Antibody Fv substitutions against primosomal replication protein N

The target was primosomal replication protein N from Chitinibacteraceae.

Target sequence: MTKSNRVLLYGTLIEKQTLRVTPAGIPVLELVVLHESEQLENDTPRRVTLEAPARASGPVAEALSKLQIGQELKVAGFLVSMGQKFRRRLVLHIEQYELLN

Starting Fv (heavy chain H: and light chain L:, each numbered sequentially; target residues carry no prefix): VH: QVQLVQSGGGVVQPRRSLRLSCAASGFTIGDSVVHWVRQAPGKGLEWVAVIYANGNKKYYADSVKGRFTVSRDNSKNTLYLQMNSLRAEDTSVYYCAREEVTEEDDYYEATGLGTWGQGTLVTVSS VL: QPVLTQPPSASGSPGQRVTISCSGSSSNIGGYAVNWYQQLPGTAPKLLIYSDNKRSSGVPDRFSGSKSGTSASLAISGLQSEDEAVYYCAAYDFSLNPNLVFGGGTKLTVL

Structure prediction before any mutation:
């Protein structure tokens, strides 16, 4: 039984790095998605701003690498740690995206 | 010292086969990303093929796909390029070259061809 | 017509600065890092610049690389006679099924 780990985030592409190619031949993109929203917390509106470090691999990485900085998008994926050394630093692994406007 | 030593070239007739060897020393061929790059006389570099680490993926230029096969023998620490159905336009110096791998945070990244073999001339002539 | 376009030749006098251009597309230089190779006559190519602008081990600091958009440039300052060689740019490109593409090469002559 697969345990759930799903994130949907609306935001703006504010940073992307050059595509990297792993020794297995897989393109990887590292990027940052800016999220701004208003959420209800205990029935009180709260402004939320965050810059989500994100990562994509394969065809999704190549497609995202072609987007312009400032593109609004919806991303879907799951959370991973940055790596074995940085288990408390989260990265959104993007599996899918949709352009907004 | 890191080194690639090539062998197996020569003169062959069209539609015949030839196998090139690329022997590695100072590193493990099975853990490496290795490309084949060729250069026709007086011409530029042309990418031919790649085998990625652990032998999971192999890719070929359209000009050689279906005729050339990359393989490796980890017990001999050697990479091979099997060239079948050779044509006159396959005449070139053939290089094997290892892509450099650098560590970036949690990923290894392949960057540039840092180790080249000395080249092996293949001449396809009637 | 193919993938990476370089001028076929370039020249300069000793001590001068020369630049060599490399033009590509969003499927290669626009997305992936550019590497530069030097090929001296009768020898295998040698990695000169990787990751757009980083010098390979042993490469003098008078060699530098840069990238803007889908174009890259190799600059050689303080030109010396031993710099006479053919220079190739290269990048990954997965769009046409080759994984790596090269420019046509630029033959640099030191006058």
């Amino acid at each position: 039984m697969t345990k759930s780990n799903r994130v949907l985030l609306y935001g703006t592409l504010i940073e992307k790095q050059t595509l990297r190619v792993t020794p297995a031949g897989i393109p990887v993109l590292e990027l940052v998605v800016l999220h701004e929203s208003e959420q209800l917390e205990n029935d009180t509106p709260r402004r939320v701003t965050l810059e989500a470090p994100a990562r994509a691999s394969g065809p999704v990485a190549e497609a995202l690498s072609k987007l312009q900085i400032g593109q609004e998008l919806k991303v879907a994926g799951f959370l991973v740690s940055m790596g074995q050394k940085f288990r408390r630093r989260l990265v959104l692994h993007i599996e899918q995206y949709e352009l907004l406007n | 010292q890191v080194q690639l030593v090539q062998s197996g070239g020569g003169v062959v007739q069209p539609r015949r086969s030839l196998r090139l060897s690329c022997a590695a020393s100072g590193f493990t061929i099975g853990d490496s990303v290795v490309h084949w790059v060729r250069q026709a006389p007086g011409k530029g570099l042309e990418w031919v093929a790649v085998i990625y680490a652990n032998g999971n993926k192999k890719y070929y230029a359209d000009s050689v796909k279906g005729r050339f096969t990359v393989s490796r023998d980890n017990s001999k620490n050697t990479l091979y390029l099997q060239m079948n159905s050779l044509r006159a336009e396959d005449t070139s110096v053939y290089y094997c070259a290892r892509e450099e791998v650098t560590e970036e945070d949690d990923y290894y990244e392949a960057t540039g061809l840092g180790t080249w073999g000395q080249g092996t001339l293949v001449t396809v002539s009637s | 017509q193919p993938v990476l376009t370089q001028p076929p030749s370039a020249s300069g006098s000793p001590g001068q600065r020369v630049t060599i251009s490399c033009s590509g597309s969003s499927s290669n230089i626009g997305g992936y890092a550019v590497n530069w190779y030097q090929q001296l006559p009768g020898t295998a190519p040698k990695l000169l610049i990787y990751s757009d602008n980083k010098r390979s081990s042993g490469v003098p600091d008078r060699f530098s690389g840069s990238k803007s958009g889908t174009s890259a440039s190799l600059a050689i300052s303080g030109l010396q006679s031993e710099d006479e060689a053919v220079y190739y740019c290269a990048a990954y490109d997965f769009s046409l099924n080759p994984n790596l593409v090269f420019g046509g090469g630029t033959k640099l002559t030191v006058l």

All structures and binding outcomes here are predictions, with no experimental measurements behind them.

The first variant changed H:tyrosine 108 to tryptophan and L:phenylalanine 94 to isoleucine, and was expected to bind far more weakly than the starting template. H:Tyr108 in CDR-H3 had packed against Pro23, and L:Phe94 in CDR-L3 against Val21 and Pro27. No reliable pose emerged, and either altered nonpolar contact could have been responsible.

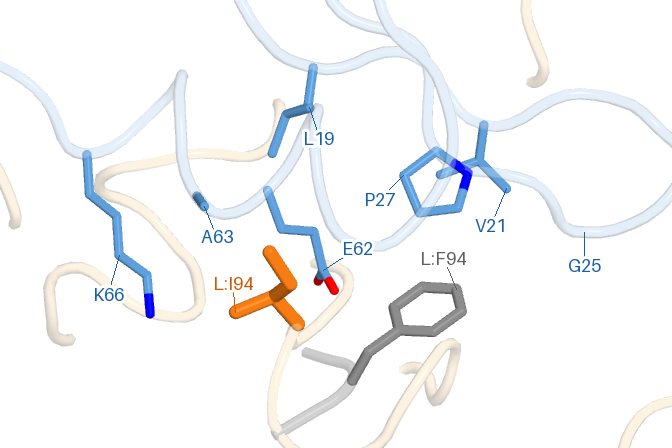
L:phenylalanine 94 to isoleucine, overlaid on the template's pose near Val21 and Pro27, with the old side chain gray, the new one orange and target residues blue. In every panel, a dashed line is a polar contact in that particular model; some don't hold up in repeat predictions, and the text doesn't count them.

Changing H:glutamate 109 to threonine and L:tyrosine 32 to aspartate appeared to compromise predicted binding severely. H:Glu109 had rested against Arg20, while L:Tyr32 in CDR-L1 had covered Leu19, Val21 and Pro27 and hydrogen-bonded to Glu62. The variant could not be placed with confidence, but aspartate plausibly suited neither that hydrophobic patch nor its acidic neighbor.

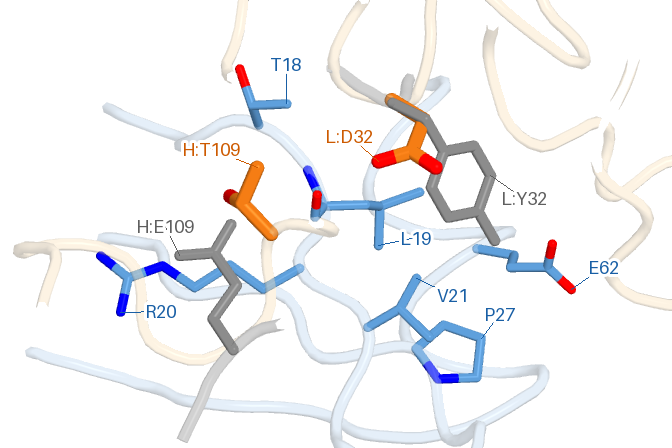
L:tyrosine 32 to aspartate and H:glutamate 109 to threonine, overlaid on the template's pose near Leu19, Arg20 and Glu62.

H:lysine 57 to leucine with H:glutamate 109 to glycine was a step backward in predicted binding. H:Lys57 in CDR-H2 had only grazed Ala24. Glycine removed the side chain lying against Arg20 and may have loosened CDR-H3, although the uncertain pose left this unresolved.

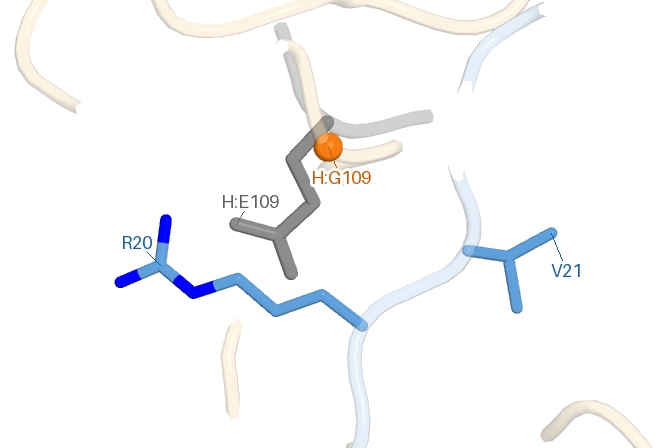
H:glutamate 109 to glycine, with Arg20 and Val21.

The variant changing H:tyrosine 108 to proline and H:glutamate 109 to tryptophan was predicted to bind more strongly, and became the template. Proline retained the Pro23 contact, and tryptophan spanned both Arg20 and Val28. H:Asp105 gained packing against Met82 and Phe86, and H:Asp106 a hydrogen bond to the Lys85 backbone, while H:Tyr52 left Pro23. A stiffer loop and a broader ring may both have helped.

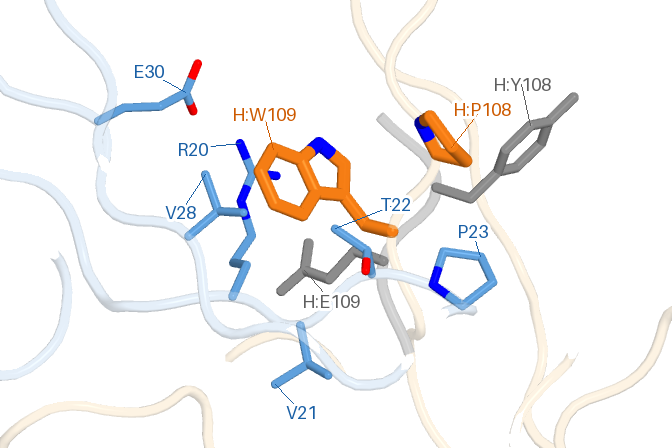
H:tyrosine 108 to proline and H:glutamate 109 to tryptophan, with Arg20, Pro23 and Val28.

L:phenylalanine 94 to leucine was unfavorable for predicted binding. The ring had covered Val21, Gly25 and Pro27, whereas leucine lay against Leu19 and Glu62, and L:Tyr32 also lost Pro27. Hydrophobicity alone seemed insufficient to replace the flat aromatic surface.

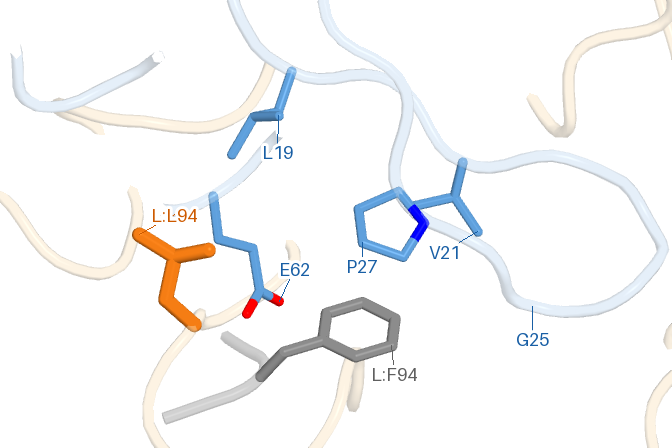
L:phenylalanine 94 to leucine, with Leu19, Val21, Pro27 and Glu62.

With H:valine 101 to glycine and L:tyrosine 92 to glutamine, the Fv was expected to bind far more weakly. H:Val101 in CDR-H3 had contacted Pro23, and L:Tyr92 in CDR-L3 had contacted Val21. The new pose was unreliable, but stripping nonpolar cover from both residues was a plausible cause.

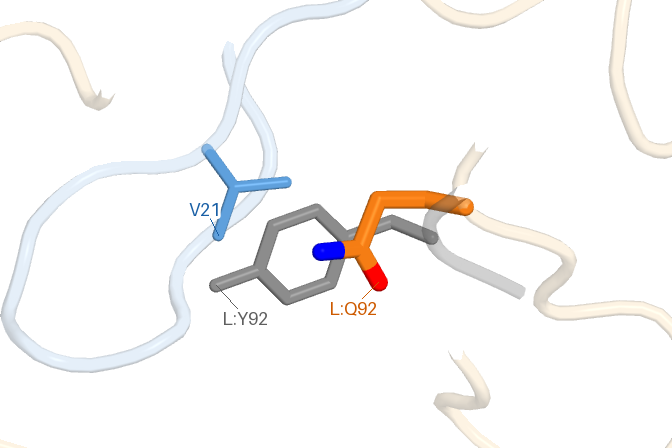
L:tyrosine 92 to glutamine, with Val21.

H:tyrosine 52 to phenylalanine appeared neutral in the predictions, and the template was kept. Both CDR-H2 rings lay against Ala24 and Gly25, suggesting that the hydroxyl was dispensable. Elsewhere, L:Ala33 gained a backbone hydrogen bond to Leu19, L:Lys54 approached the similarly charged Arg20, and L:Phe94 lost Gly25.

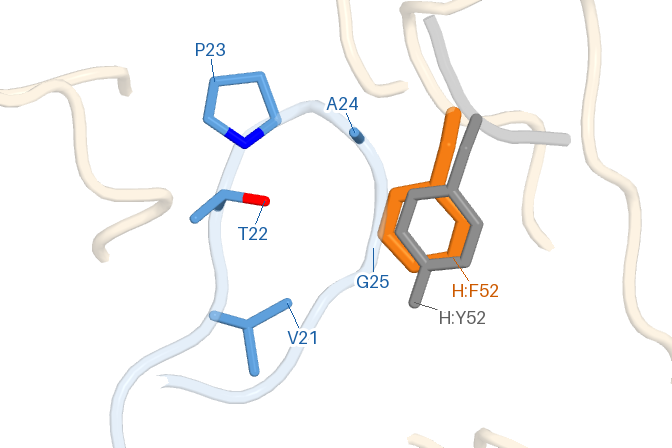
H:tyrosine 52 to phenylalanine, with Ala24 and Gly25.

Combining H:tyrosine 52 to phenylalanine with L:phenylalanine 94 to glutamate was a setback for computed binding. Since the first substitution had been neutral alone, glutamate was the likely cause. It formed a salt bridge with Lys66 on the target's helix, but sat near the acidic Glu62 and gave up the packing on Val21, Gly25 and Pro27.

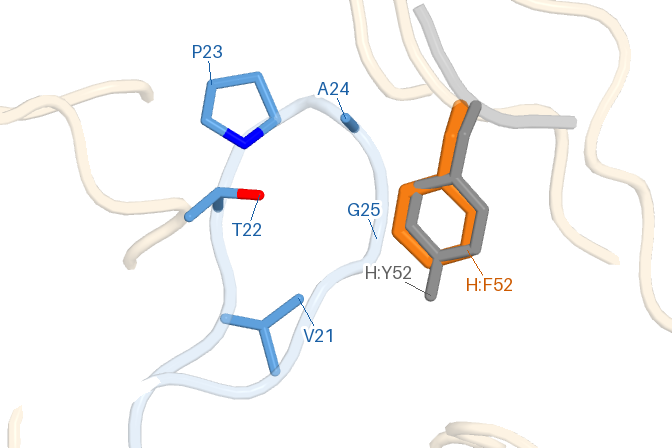
H:tyrosine 52 to phenylalanine, with Pro23, Ala24 and Gly25.

The variant changing H:valine 33 to leucine and L:glycine 31 to leucine was predicted to bind on par with the template, and was not adopted. H:Leu33 in CDR-H1 still touched Pro23. L:Leu31 in CDR-L1 kept the backbone hydrogen bond to Leu19 and added packing against Leu19, Ser65 and Lys66, without evident net benefit.

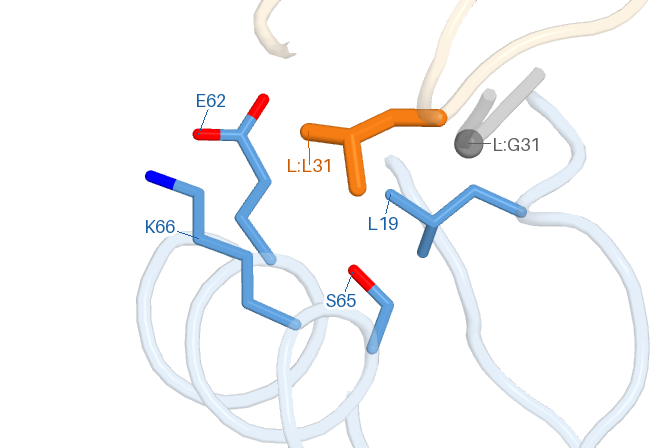
L:glycine 31 to leucine, with Leu19, Ser65 and Lys66.

H:lysine 57 to tyrosine with H:proline 108 to isoleucine was highly unfavorable for modelled binding. H:Tyr57 remained peripheral, and isoleucine still met Pro23. Although H:Trp109 gained Thr22, H:Val101 lost Pro23, H:Asp105 lost Phe86, and H:Asp106 lost its bond to Lys85. Proline may have supported the shape of CDR-H3, but its role was not isolated.

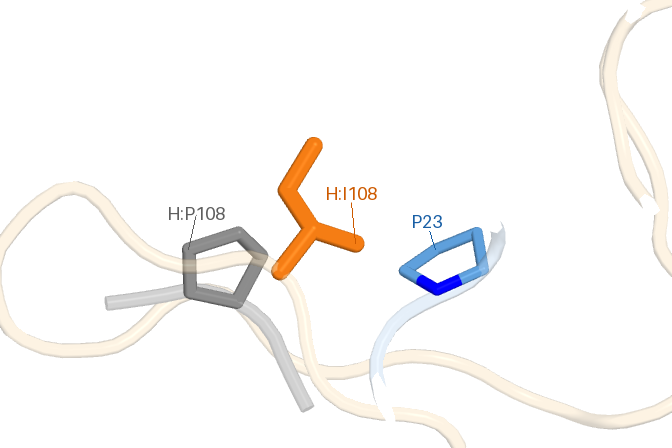
H:proline 108 to isoleucine, with Pro23.

Changing L:tyrosine 32 to phenylalanine and L:tyrosine 92 to methionine was expected to weaken binding greatly. L:Phe32 kept the hydrophobic contacts but could not hydrogen-bond to Glu62. L:Met92 scarcely reached Val21, and L:Phe94 lost Val21 and Gly25, suggesting that the aromatic cluster had loosened.

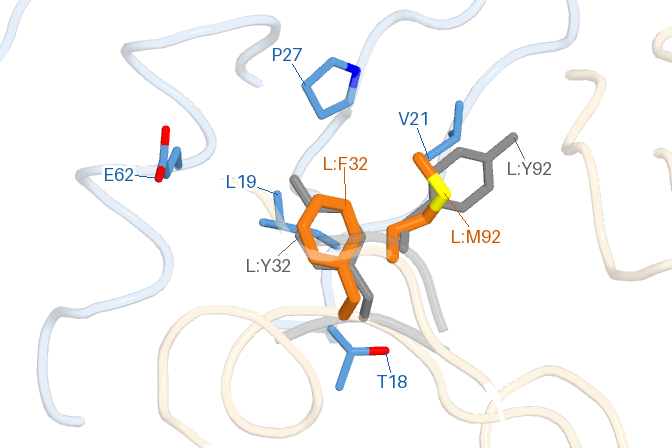
L:tyrosine 32 to phenylalanine and L:tyrosine 92 to methionine, with Val21, Pro27 and Glu62.

H:alanine 53 to valine with H:glutamate 104 to aspartate appeared to boost predicted binding, and both entered the template. Valine in CDR-H2 preserved the packing and backbone hydrogen bond with Pro23. The shorter acid in CDR-H3 withdrew from the target, giving up a salt bridge with Arg20 but also escaping Glu30. H:Asp106 exchanged its Lys85 bond for one to the Gly83 backbone and a salt bridge with Arg55, H:Tyr107 bonded to Arg20, and H:Asp105 left Met82 and Phe86. This rearrangement may have contributed, though neither substitution was tested alone.

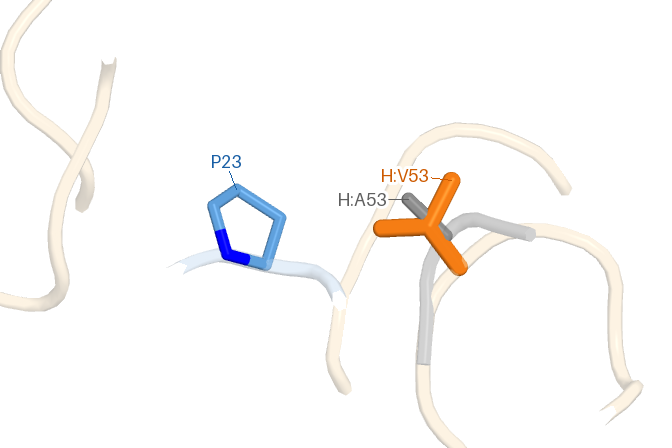
H:alanine 53 to valine, with Pro23.

L:tyrosine 32 to tryptophan was a large step backward in predicted binding. The bulkier ring kept Leu19 and Pro27 and reached Arg20, but lost Val21 and the Glu62 hydrogen bond. The newly gained bonds of H:Asp106 and H:Tyr107 also disappeared, suggesting that a poor fit here disturbed CDR-H3.

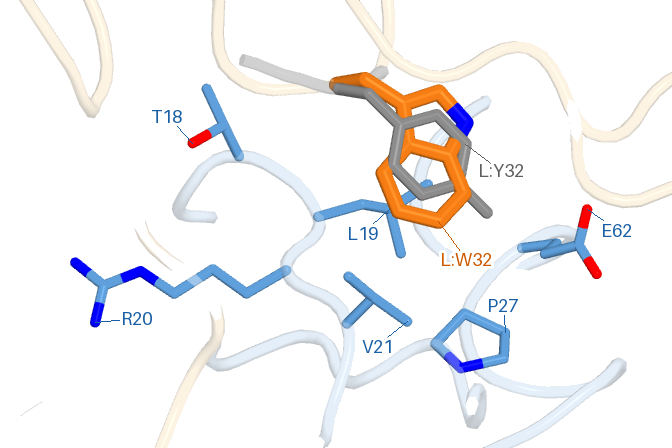
L:tyrosine 32 to tryptophan, with Leu19, Arg20, Val21 and Glu62.

The H:alanine 110 to leucine variant was predicted to bind more strongly, and became the template. This CDR-H3 residue retained its backbone hydrogen bond to Val21 while adding packing against Val21, Thr22 and Pro23. Leucine presumably filled space along the target strand that alanine had left open.

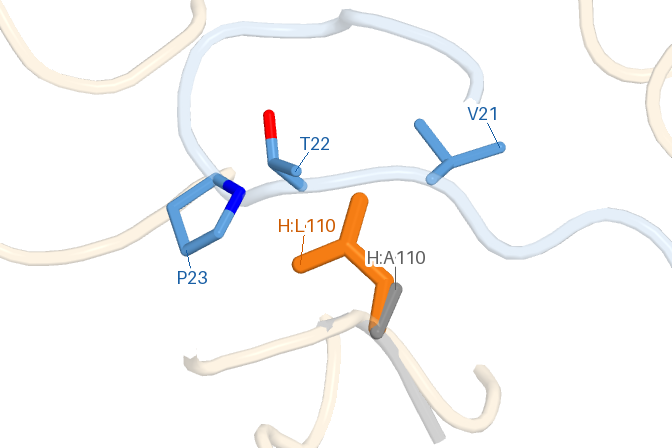
H:alanine 110 to leucine, with Val21, Thr22 and Pro23.

H:tryptophan 109 to glutamate with L:alanine 33 to glutamine was unfavorable for computed binding. Glutamate still lay against Arg20, and glutamine in CDR-L1 turned a glancing contact with Thr18 into packing. H:Asp106 gained a bond to the Gln84 backbone but lost Arg55 and Met82, and H:Tyr107 lost its bond to Arg20. Either substitution could have unsettled this network.

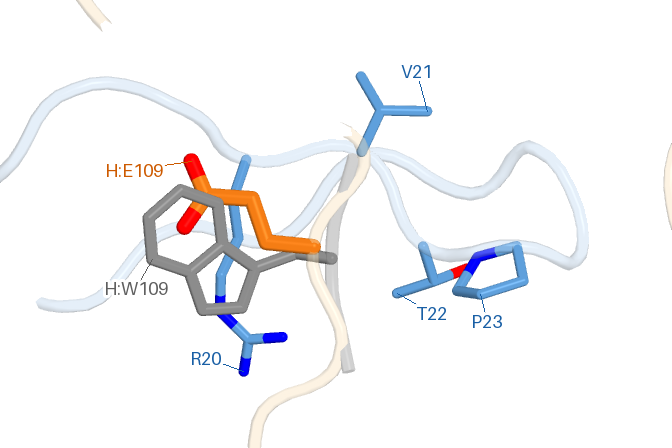
H:tryptophan 109 to glutamate, with Arg20 and Val21.

With H:tyrosine 52 to phenylalanine and L:asparagine 99 to arginine, the Fv was expected to bind about as tightly as the template, which was retained. Both rings covered Pro23, Ala24 and Gly25, and neither side chain at L:99 in CDR-L3 made a lasting target contact.

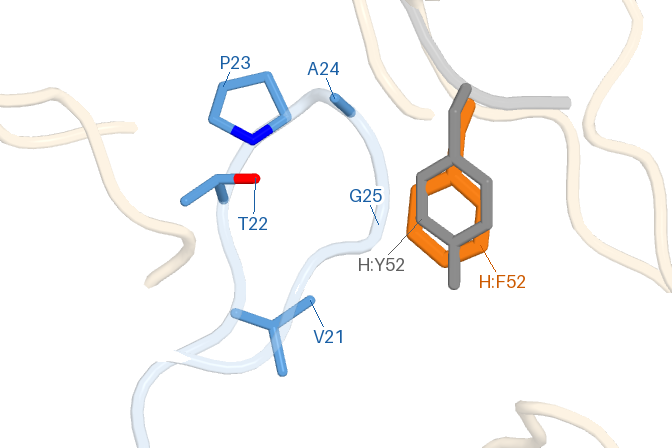
H:tyrosine 52 to phenylalanine, with Thr22, Pro23, Ala24 and Gly25.

H:tyrosine 52 to phenylalanine with L:tyrosine 32 to phenylalanine appeared neutral for predicted binding, and was not carried forward. H:Phe52 kept its contacts, and L:Phe32 lost Glu62 but still covered Leu19, Val21 and Pro27. The Glu62 hydrogen bond thus seemed dispensable. This pointed to L:tyrosine 92 to methionine as the likelier cause of the earlier large loss, although the templates differed.

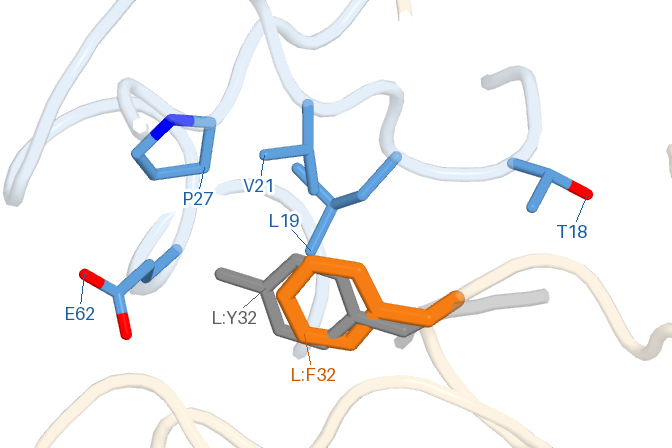
L:tyrosine 32 to phenylalanine, with Leu19, Val21, Pro27 and Glu62.

The best design overall carried H:Val53, H:Asp104, H:Pro108, H:Trp109 and H:Leu110, with the light chain unchanged. It had a confidently modelled interface and was predicted to bind far better than the starting Fv.

Best design: VH: QVQLVQSGGGVVQPRRSLRLSCAASGFTIGDSVVHWVRQAPGKGLEWVAVIYVNGNKKYYADSVKGRFTVSRDNSKNTLYLQMNSLRAEDTSVYYCAREEVTEDDDYPWLTGLGTWGQGTLVTVSS VL: QPVLTQPPSASGSPGQRVTISCSGSSSNIGGYAVNWYQQLPGTAPKLLIYSDNKRSSGVPDRFSGSKSGTSASLAISGLQSEDEAVYYCAAYDFSLNPNLVFGGGTKLTVL

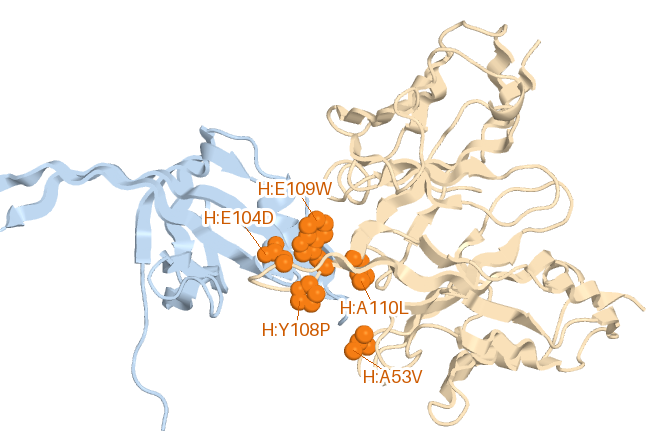
The complete final complex, with the target pale blue, the binder pale orange and side chains differing from the start as orange spheres.

Overall, the predictions favored close nonpolar cover of the target from Leu19 to Pro27, anchored by backbone hydrogen bonds from L:Gly31, H:Leu110 and H:Val53. Around Val21 they favored aromatic rings: tyrosine or phenylalanine at L:32, tyrosine at L:92 and phenylalanine at L:94. Pro23 was enclosed by H:Val33, H:Val53, H:Pro108, H:Leu110 and either tyrosine or phenylalanine at H:52, with leucine at H:110 the only gain isolated to one substitution. On the charged flank, the favored arrangement placed H:Trp109 and H:Tyr107 against Arg20, paired H:Asp106 with Arg55 and H:Asp105 with Lys85, and left a short acid at H:104 clear of Glu30.

The predictions argued against tryptophan at L:32 and against leucine or glutamate at L:94. Less directly, because the evidence came from paired substitutions, they disfavored aspartate at L:32, glycine at H:101 or H:109, and replacing L:Tyr92, H:Pro108 or H:Trp109. A new salt bridge or extra peripheral packing did not by itself improve predicted binding.